# Design review: a minibinder for an Arc-like DNA-binding domain protein

The target is an Arc-like DNA binding domain-containing protein from Lactobacillaceae, possibly a single domain of it.

Target sequence: MAEDKKKFLLRLDQDLYDHLSETAQQKNRSINAHIEHILEESVKGKSFEQRQITGQVVNGKDIDQNTGLVQVRGIYYRYLTSDNSLAEEAAQYAIVDAVGNILTLRKI

The starting design is a 66-residue minibinder: HLLNGFSPEELLYMQVFGQKLAEEYGVDEDEGVERYLQANFSPSEVRVMRAMWRRRKAEKLAAAQN

This is the structural model for those sequences.
Amino acid sequence: MAEDKKKFLLRLDQDLYDHLSETAQQKNRSINAHIEHILEESVKGKSFEQRQITGQVVNGKDIDQNTGLVQVRGIYYRYLTSDNSLAEEAAQYAIVDAVGNILTLRKI
Amino acid sequence: HLLNGFSPEELLYMQVFGQKLAEEYGVDEDEGVERYLQANFSPSEVRVMRAMWRRRKAEKLAAAQN
């Protein structure tokens, strides 16, 4: 089977290119292979959201004590309260940490 | 290694898909990026990312003029 790849012109800002080139070299990849790898991972669609999730506020109504889940922008995460207290529907909680799919919530 | 608040991966996605959308719809790259953001992120995320993108473009323009 022949491998088909679509070709198109991509213009990258120089600072982005330099960082991608440095990372590719550290991983023993060509710049093209490294960019392709990153784009293949884009289907997860959550990298920016996960990196920015600390500091967001959730309402107690979005926390389900029975399942141990909290909903943040349509995605369900497991949660712990920072003081081990039970979640209160009328309260608000700040997300103070995220490790994998587990959020640490602090009552405000 | 954040670039104006973006990771290199995030910025790569924005440039790749922003340029594709701009070409497809005949709009400039900034509008392409805006459409990419609106299609892939919540309104509150888009507001933050748009501000970060605009700030980055302004800083790069200022640097090019100096």

The site centers on a hydrophobic patch of target Leu10, Leu12, Leu16, Leu20, Ile35, Ile38 and Leu39, bordered by acidic Asp13 and Asp15. The binder's first helix lies across the patch, and its third helix reaches the aspartates. All structures and binding effects here come from computation, not experiment.

Each candidate carries script-chosen mutations of the template, the best binder so far.

## 1. Positions 5 and 36

The mutations are glycine 5 to leucine, in the opening loop, and tyrosine 36 to aspartate, in the second helix. Neither original residue keeps contact with the target.

The candidate ranks worse, and the starting design remains the template. It has no reliable modeled position, and the contacts do not explain the setback.

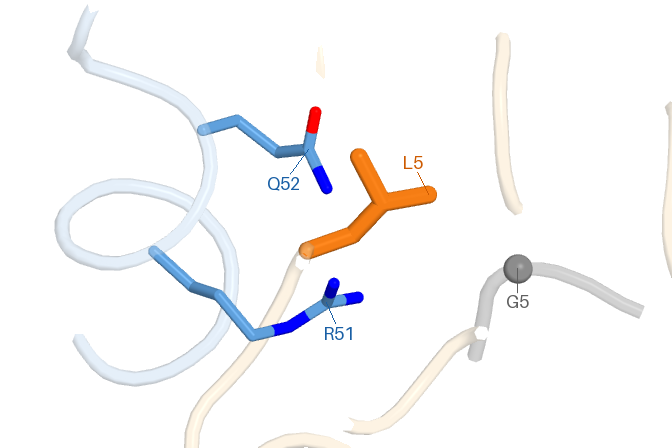
Glycine 5 to leucine, overlaid on the template pose near target Arg51 and Gln52, with the old residue gray, the new one orange and target residues blue. The close-ups each come from a single predicted structure, whose polar contacts are dashed; the text goes by what most predictions agree on, which may be fewer bonds.

## 2. Positions 3 and 8

This candidate changes leucine 3 to phenylalanine and proline 8 to methionine. Leu3, in the loop, rests on target Leu16, and Pro8, in the first helix, on target His19.

It comes out ahead in the prediction and becomes the template. In a shifted pose, Phe3 covers target Asp15, Leu16 and His19, while Met8 reaches target His19 and Leu20. Binder Phe17 also meets target Leu39, and binder Glu45 target Phe48. The larger side chains probably bury more of the patch, though their contributions cannot be separated.

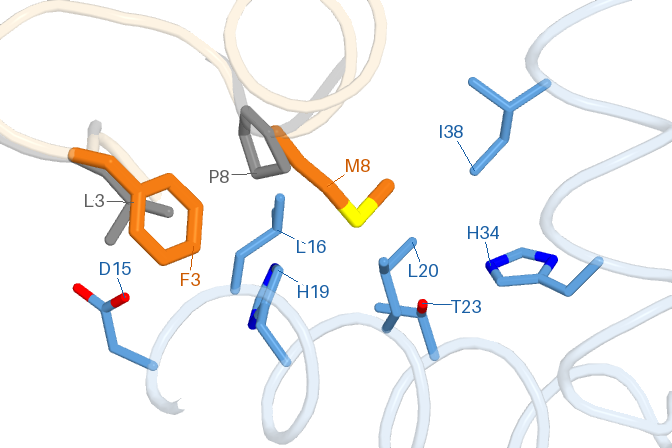
Leucine 3 to phenylalanine and proline 8 to methionine near target Asp15, Leu16, His19 and Leu20, with the old binder overlaid on the new pose.

## 3. Positions 5 and 16

Glycine 5 to asparagine comes with valine 16 to asparagine. Gly5 has no steady partner, while Val16, in the first helix, sits against target Leu10 and Leu39.

The pair is computed to be strongly unfavorable, and no dependable complex emerges. A polar amide between two leucines would plausibly give up water without gaining hydrogen bonds, but Asn5 may contribute too.

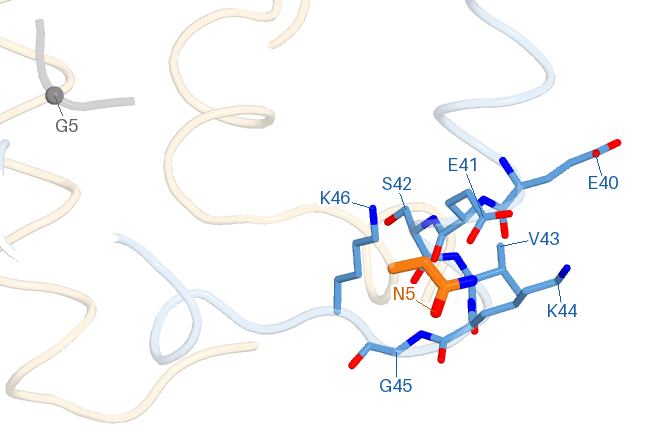
Glycine 5 to asparagine, overlaid on the template pose near target Glu40 through Lys46.

## 4. Positions 13 and 45

The mutations are tyrosine 13 to arginine and glutamate 45 to glutamine. In the first helix, Tyr13 contacts target Ile38, Leu39 and Ser42, hydrogen bonding to the backbones of Ile38 and Ser42. In the third, Glu45 touches target Phe48 and lies near target Glu49.

The candidate ranks better, and both mutations carry forward. The pose moves, with Arg13 keeping the bond to target Ile38 and the contact with Ser42, and Gln45 only grazing target Phe48 and Glu49. Relief of repulsion between the two glutamates may be part of the gain.

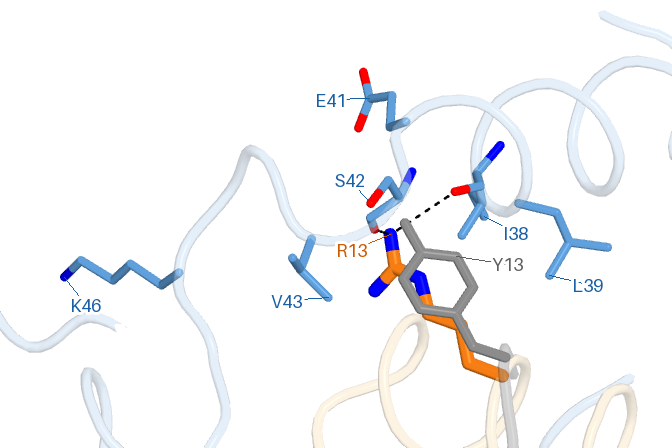
Tyrosine 13 to arginine beside target Ile38, Leu39, Glu41 and Ser42.

## 5. Positions 2 and 12

Here leucine 2 to glycine accompanies leucine 12 to tyrosine. Binder Leu2 brushes target Arg51, and binder Leu12, in the first helix, nestles among target Leu12, Leu20, Ile35, Ile38 and Leu39.

This is expected to be a much weaker binder, and its placement is uncertain. Tyrosine is probably too bulky and polar for this aliphatic pocket, although glycine could also loosen the loop.

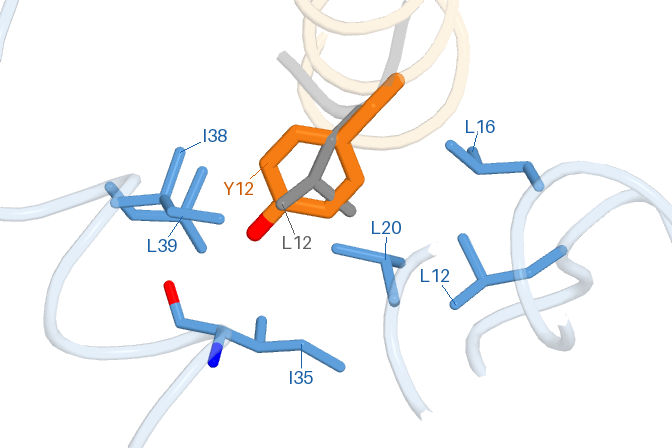
Leucine 12 to tyrosine, overlaid on the template pose among target Leu12, Leu16, Leu20, Ile35, Ile38 and Leu39.

## 6. Positions 5 and 44

This candidate combines glycine 5 to leucine with serine 44 to glutamate. Gly5 now makes a backbone hydrogen bond to target Arg51, while Ser44, in the third helix, has no regular contact.

It comes out behind in the prediction. Neither new residue engages the target, and as the pose shifts, binder His1 leaves target His19 and binder Phe3 leaves target Asp15 and Leu16. The loop may need glycine's backbone freedom, though Gly5 is never changed alone.

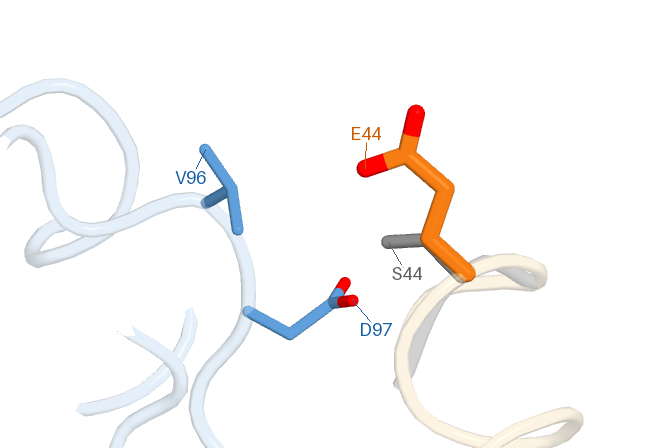
Serine 44 to glutamate near target Val96 and Asp97, with the old binder overlaid on the new pose.

## 7. Positions 13, 41 and 56

The mutations are arginine 13 to methionine, phenylalanine 41 to tyrosine and arginine 56 to glutamate. Arg13 engages target Ile38 and Ser42, and Phe41, in a loop, skims target Phe48. Arg56, in the third helix, forms salt bridges with target Asp13 and Asp15.

The candidate ranks far worse, without a trustworthy pose. Placing a negative charge beside two aspartates is a likely cause, though the other mutations may share the blame.

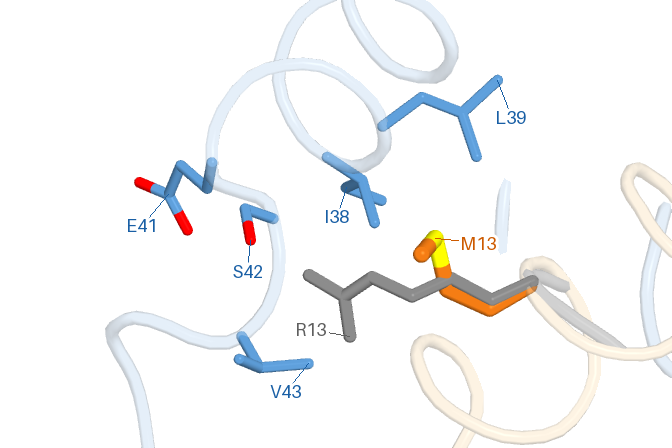
Arginine 13 to methionine, overlaid on the template pose near target Ile38, Leu39 and Ser42.

## 8. Positions 1 and 10

Histidine 1 to glutamine is paired with glutamate 10 to leucine. His1 leans on target His19. Glu10, in the first helix, touches target Phe48 and forms a salt bridge with target Arg51.

The prediction is about level, so the template stays. The pose shifts, neither new residue holds a contact, and binder Phe17 leaves target Leu39. The lost interactions apparently count for little in this template.

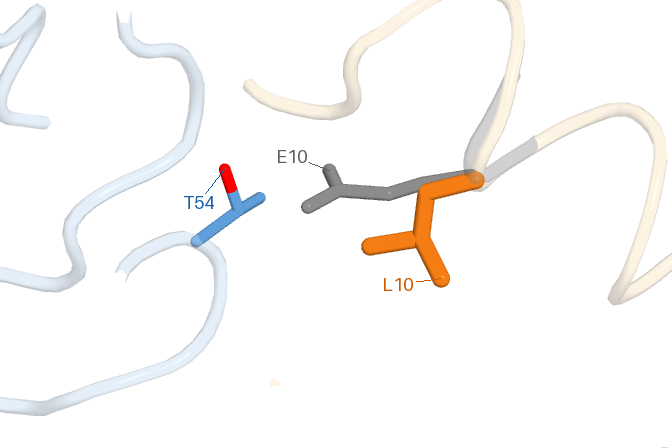
Glutamate 10 to leucine near target Thr54, with the old binder overlaid on the new pose.

## 9. Positions 2 and 9

This candidate changes leucine 2 to valine and glutamate 9 to proline. Leu2 lightly touches target Arg51, and Glu9, early in the first helix, lies against target Ile38.

The pair is computed to be favorable and enters the template. The binder resettles, with Val2 on target Ile75 and Pro9 just reaching target Ile38, Ser42 and Glu49. Binder Gly5 bonds backbone to backbone with target Tyr76, binder Met8 gains target Ile38, and binder Asn40 makes a backbone hydrogen bond to target Arg78. Binder Phe17 loses target Leu39.

Valine suits an extended backbone and proline is tolerated in a helix's first turn, so together they may help the loop meet the target's strand.

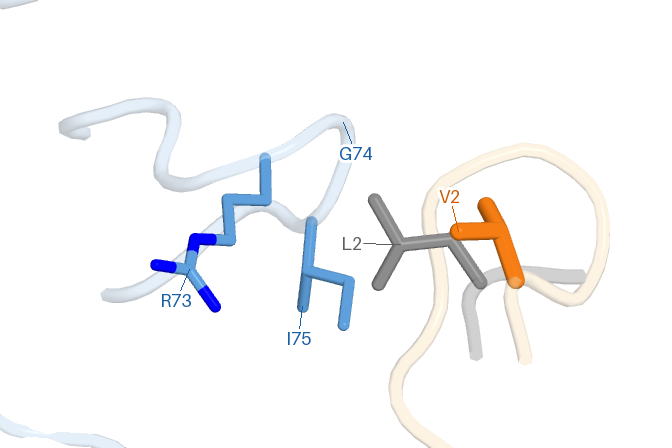
Leucine 2 to valine near target Arg73, Gly74 and Ile75, with the old binder overlaid on the new pose.

## 10. Positions 41 and 57

The mutations are phenylalanine 41 to glycine and lysine 57 to arginine. Phe41 now rests on target Arg78, while Lys57, in the third helix, has no lasting contact.

The candidate comes out far behind in the prediction and cannot be placed reliably. With no contacts to inspect, the cause is unclear.

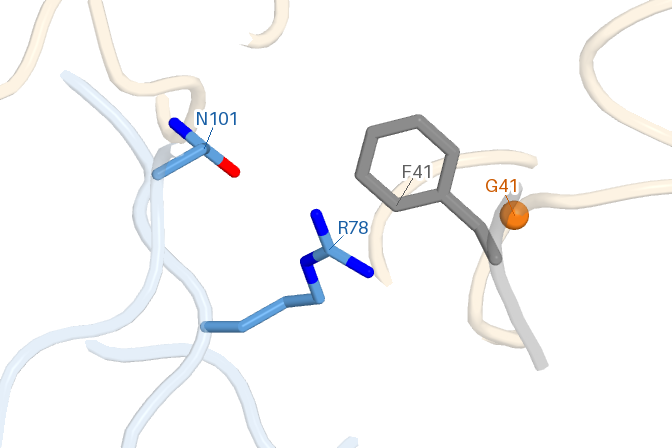
Phenylalanine 41 to glycine, overlaid on the template pose near target Arg78 and Asn101.

## 11. Positions 11 and 19

Leucine 11 to methionine and glutamine 19 to isoleucine both alter the first helix. Leu11 contacts target Leu16. Gln19 lies along target Phe8 and Arg11, hydrogen bonding to the latter's backbone.

The result ranks far worse. Met11 still meets target Leu16, but Ile19 has no steady partner. Binder Leu12 loses target Leu16, while binder Gln15, Phe17 and Lys20 gain target Leu16, Leu39 and Leu9, respectively. Isoleucine's side chain cannot replace glutamine's hydrogen bond, which may explain much of the drop.

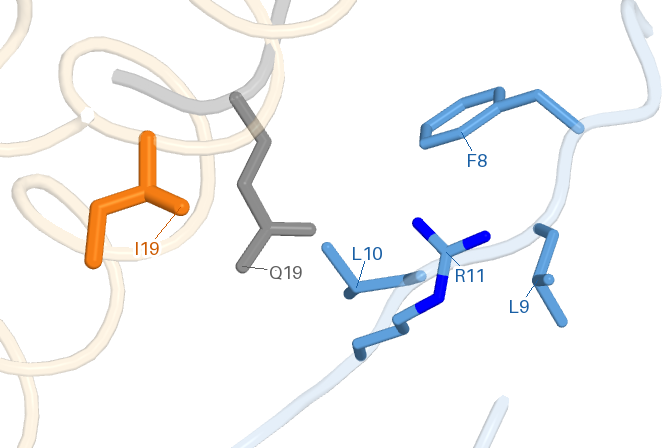
Glutamine 19 to isoleucine beside target Phe8, Leu9, Leu10 and Arg11.

## 12. Positions 16 and 20

Also in the first helix, valine 16 to methionine joins lysine 20 to valine. Val16 touches target Leu10 and Leu39, and Lys20 touches target Phe8.

The candidate is expected to be a weaker binder. Both positions keep their partners and Met16 adds target Phe8, but binder Leu12 loses target Leu20. The longer side chain may disturb how the helix sits in the pocket.

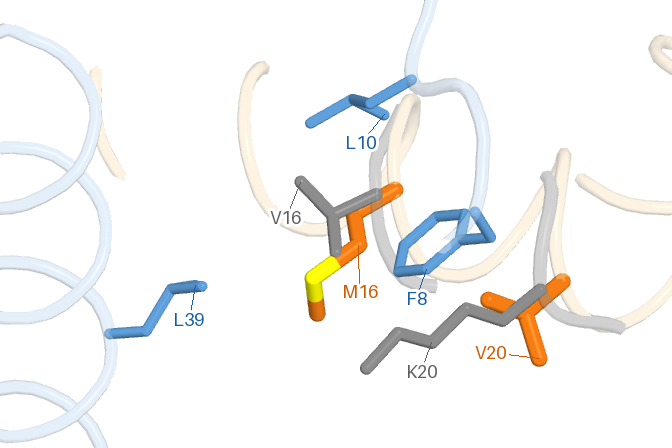
Valine 16 to methionine and lysine 20 to valine beside target Phe8, Leu10 and Leu39.

## 13. Positions 3, 8 and 45

The mutations are phenylalanine 3 to histidine, methionine 8 to arginine and glutamine 45 to asparagine. Phe3 covers target Asp15, Leu16 and His19, and Met8 covers target His19, Leu20 and Ile38. Gln45 now bonds to the backbone of target Thr67 and touches target Leu69 and Arg78.

The set is computed to be highly unfavorable, leaving no credible pose. Burying arginine on a hydrophobic surface is probably costly, and the two smaller side chains may fall short of their partners.

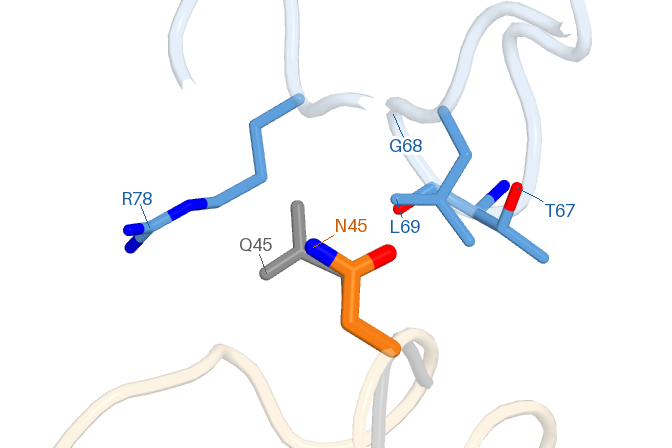
Glutamine 45 to asparagine, overlaid on the template pose near target Thr67, Gly68, Leu69 and Arg78.

## 14. Positions 28, 41 and 57

This candidate combines aspartate 28 to serine, in a loop, with phenylalanine 41 to glycine and lysine 57 to arginine. Of the three, only Phe41 has a steady partner, target Arg78.

It ranks better and becomes the template. Arg57 forms a salt bridge with target Asp13, Gly41 hardly reaches target Arg78, and Ser28 has no steady contact. Binder Glu10 gains a salt bridge to target Arg78, and binder Ser7 and Ser44 meet target Ile75 and Thr67, respectively. Binder Gln45 loses its bond to target Thr67.

Only Ser28 separates this design from candidate 10, so it accounts for the reversal between them. Direct contact does not explain why; an effect on loop shape or overall charge is possible.

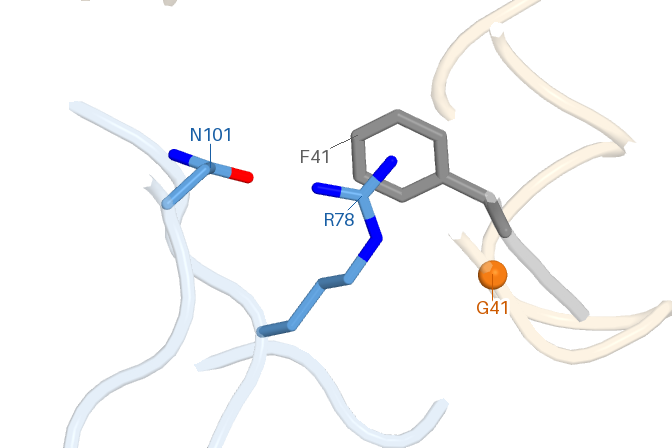
Phenylalanine 41 to glycine beside target Arg78 and Asn101.

## 15. Positions 45, 49 and 56

The third helix receives glutamine 45 to serine, methionine 49 to tyrosine and arginine 56 to threonine. Gln45 bonds to the backbone of target Gly68 and contacts target Leu69 and Arg78. Met49 grazes target Arg78 and Asn101, and Arg56 pairs with target Asp13 and Asp15.

The candidate falls far behind in the prediction, with no settled placement. As in candidate 7, losing the Arg56 salt bridges is a plausible cause but is not tested alone.

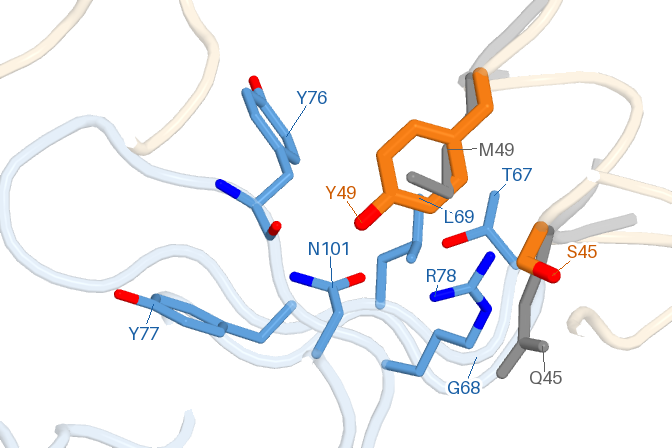
Glutamine 45 to serine and methionine 49 to tyrosine, overlaid on the template pose near target Gly68, Leu69, Arg78 and Asn101.

## 16. Positions 3 and 8

The mutations are phenylalanine 3 to leucine and methionine 8 to valine. Phe3 spans target Asp15, Leu16 and His19, while Met8 spans target His19, Leu20, Ile38 and Phe48.

This is expected to be a far weaker binder. Leu3 no longer reaches target His19, which is the only partner Val8 keeps. Despite some new contacts elsewhere, binder Glu10 loses its salt bridge and binder Leu12 loses target Leu12. Together with candidate 2, this suggests that the pair needs size and reach.

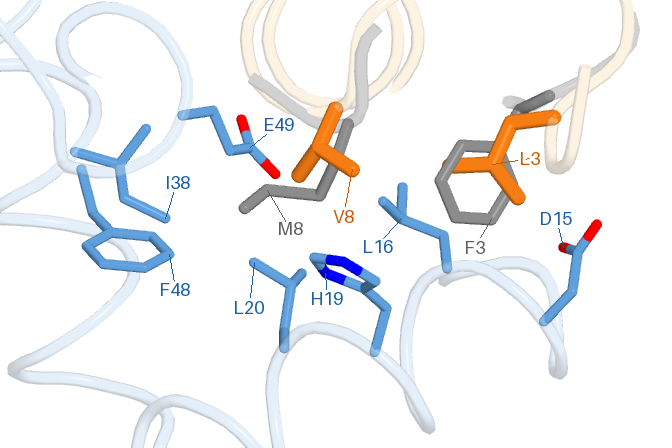
Phenylalanine 3 to leucine and methionine 8 to valine near target Leu16, His19, Leu20, Ile38 and Phe48.

## 17. Positions 3, 10 and 49

This candidate changes phenylalanine 3 to tyrosine, glutamate 10 to tyrosine and methionine 49 to leucine. Phe3 lies over target Asp15, Leu16 and His19. Glu10 pairs with target Arg78 and touches target Asn101, both of which Met49 brushes.

It ranks far worse, and its binding mode is unresolved. Removing Glu10 in candidate 8 brings no net penalty, but its newer salt bridge may matter more. Either of the other mutations could also be responsible.

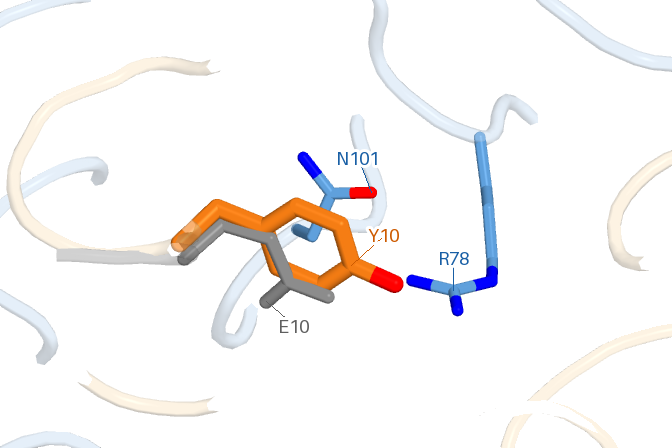
Glutamate 10 to tyrosine, overlaid on the template pose near target Arg78 and Asn101.

## 18. Positions 11 and 13

Leucine 11 to glutamine comes with arginine 13 to tyrosine. Leu11 sits on target Leu16. Arg13 hydrogen bonds to target Ser42, touches target Gly100 and forms a salt bridge with target Glu49.

The pair is computed to be very unfavorable, with no convincing complex. Glutamine probably suits target Leu16 poorly. Tyr13 is accommodated in the starting design, but cannot supply the salt bridge this pose may rely on.

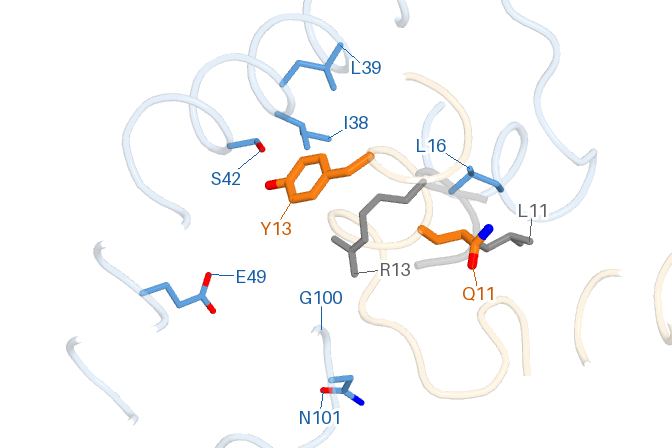
Leucine 11 to glutamine and arginine 13 to tyrosine near target Leu16, Ser42, Glu49 and Gly100.

## The final design and what the predictions favor

Candidate 14 is the best overall, ranking far better than the start with a confidently predicted interface. It differs from the start at Val2, Phe3, Met8, Pro9, Arg13, Ser28, Gly41, Gln45 and Arg57.

Final sequence: HVFNGFSMPELLRMQVFGQKLAEEYGVSEDEGVERYLQANGSPSQVRVMRAMWRRRRAEKLAAAQN

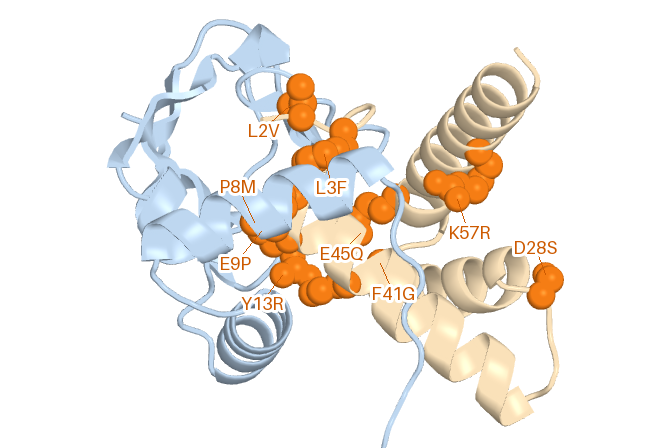
The final complex, with the target pale blue, the binder pale orange and side chains that differ from the start as orange spheres.

The predictions favor a hydrophobic face on the binder's first helix, with Leu12 in the central pocket, flanked by aliphatic Leu11 and Val16. Large nonpolar side chains at binder positions 3 and 8 extend the coverage over target His19. Binder Val2 and Gly5 lay the opening loop against target Ile75 and Tyr76.

Around this core, they favor matched polar groups. Binder Gln15, Gln19 and Gln45 hydrogen bond to the target backbone. Binder Arg56, Arg57 and Lys60 face the acidic edge at target Asp13 and Asp15, while binder Arg13 pairs with target Glu49 and binder Glu10 with target Arg78.

Because the mutations come in groups, rules for single positions remain inferences. The predictions argue against extra bulk at binder positions 12 and 16, polar residues at 8, 11 and 16, and smaller residues at 3 and 8. They also disfavor replacing Gly5 or Gln19, shortening Gln45, or removing the positive charge at 13 or 56.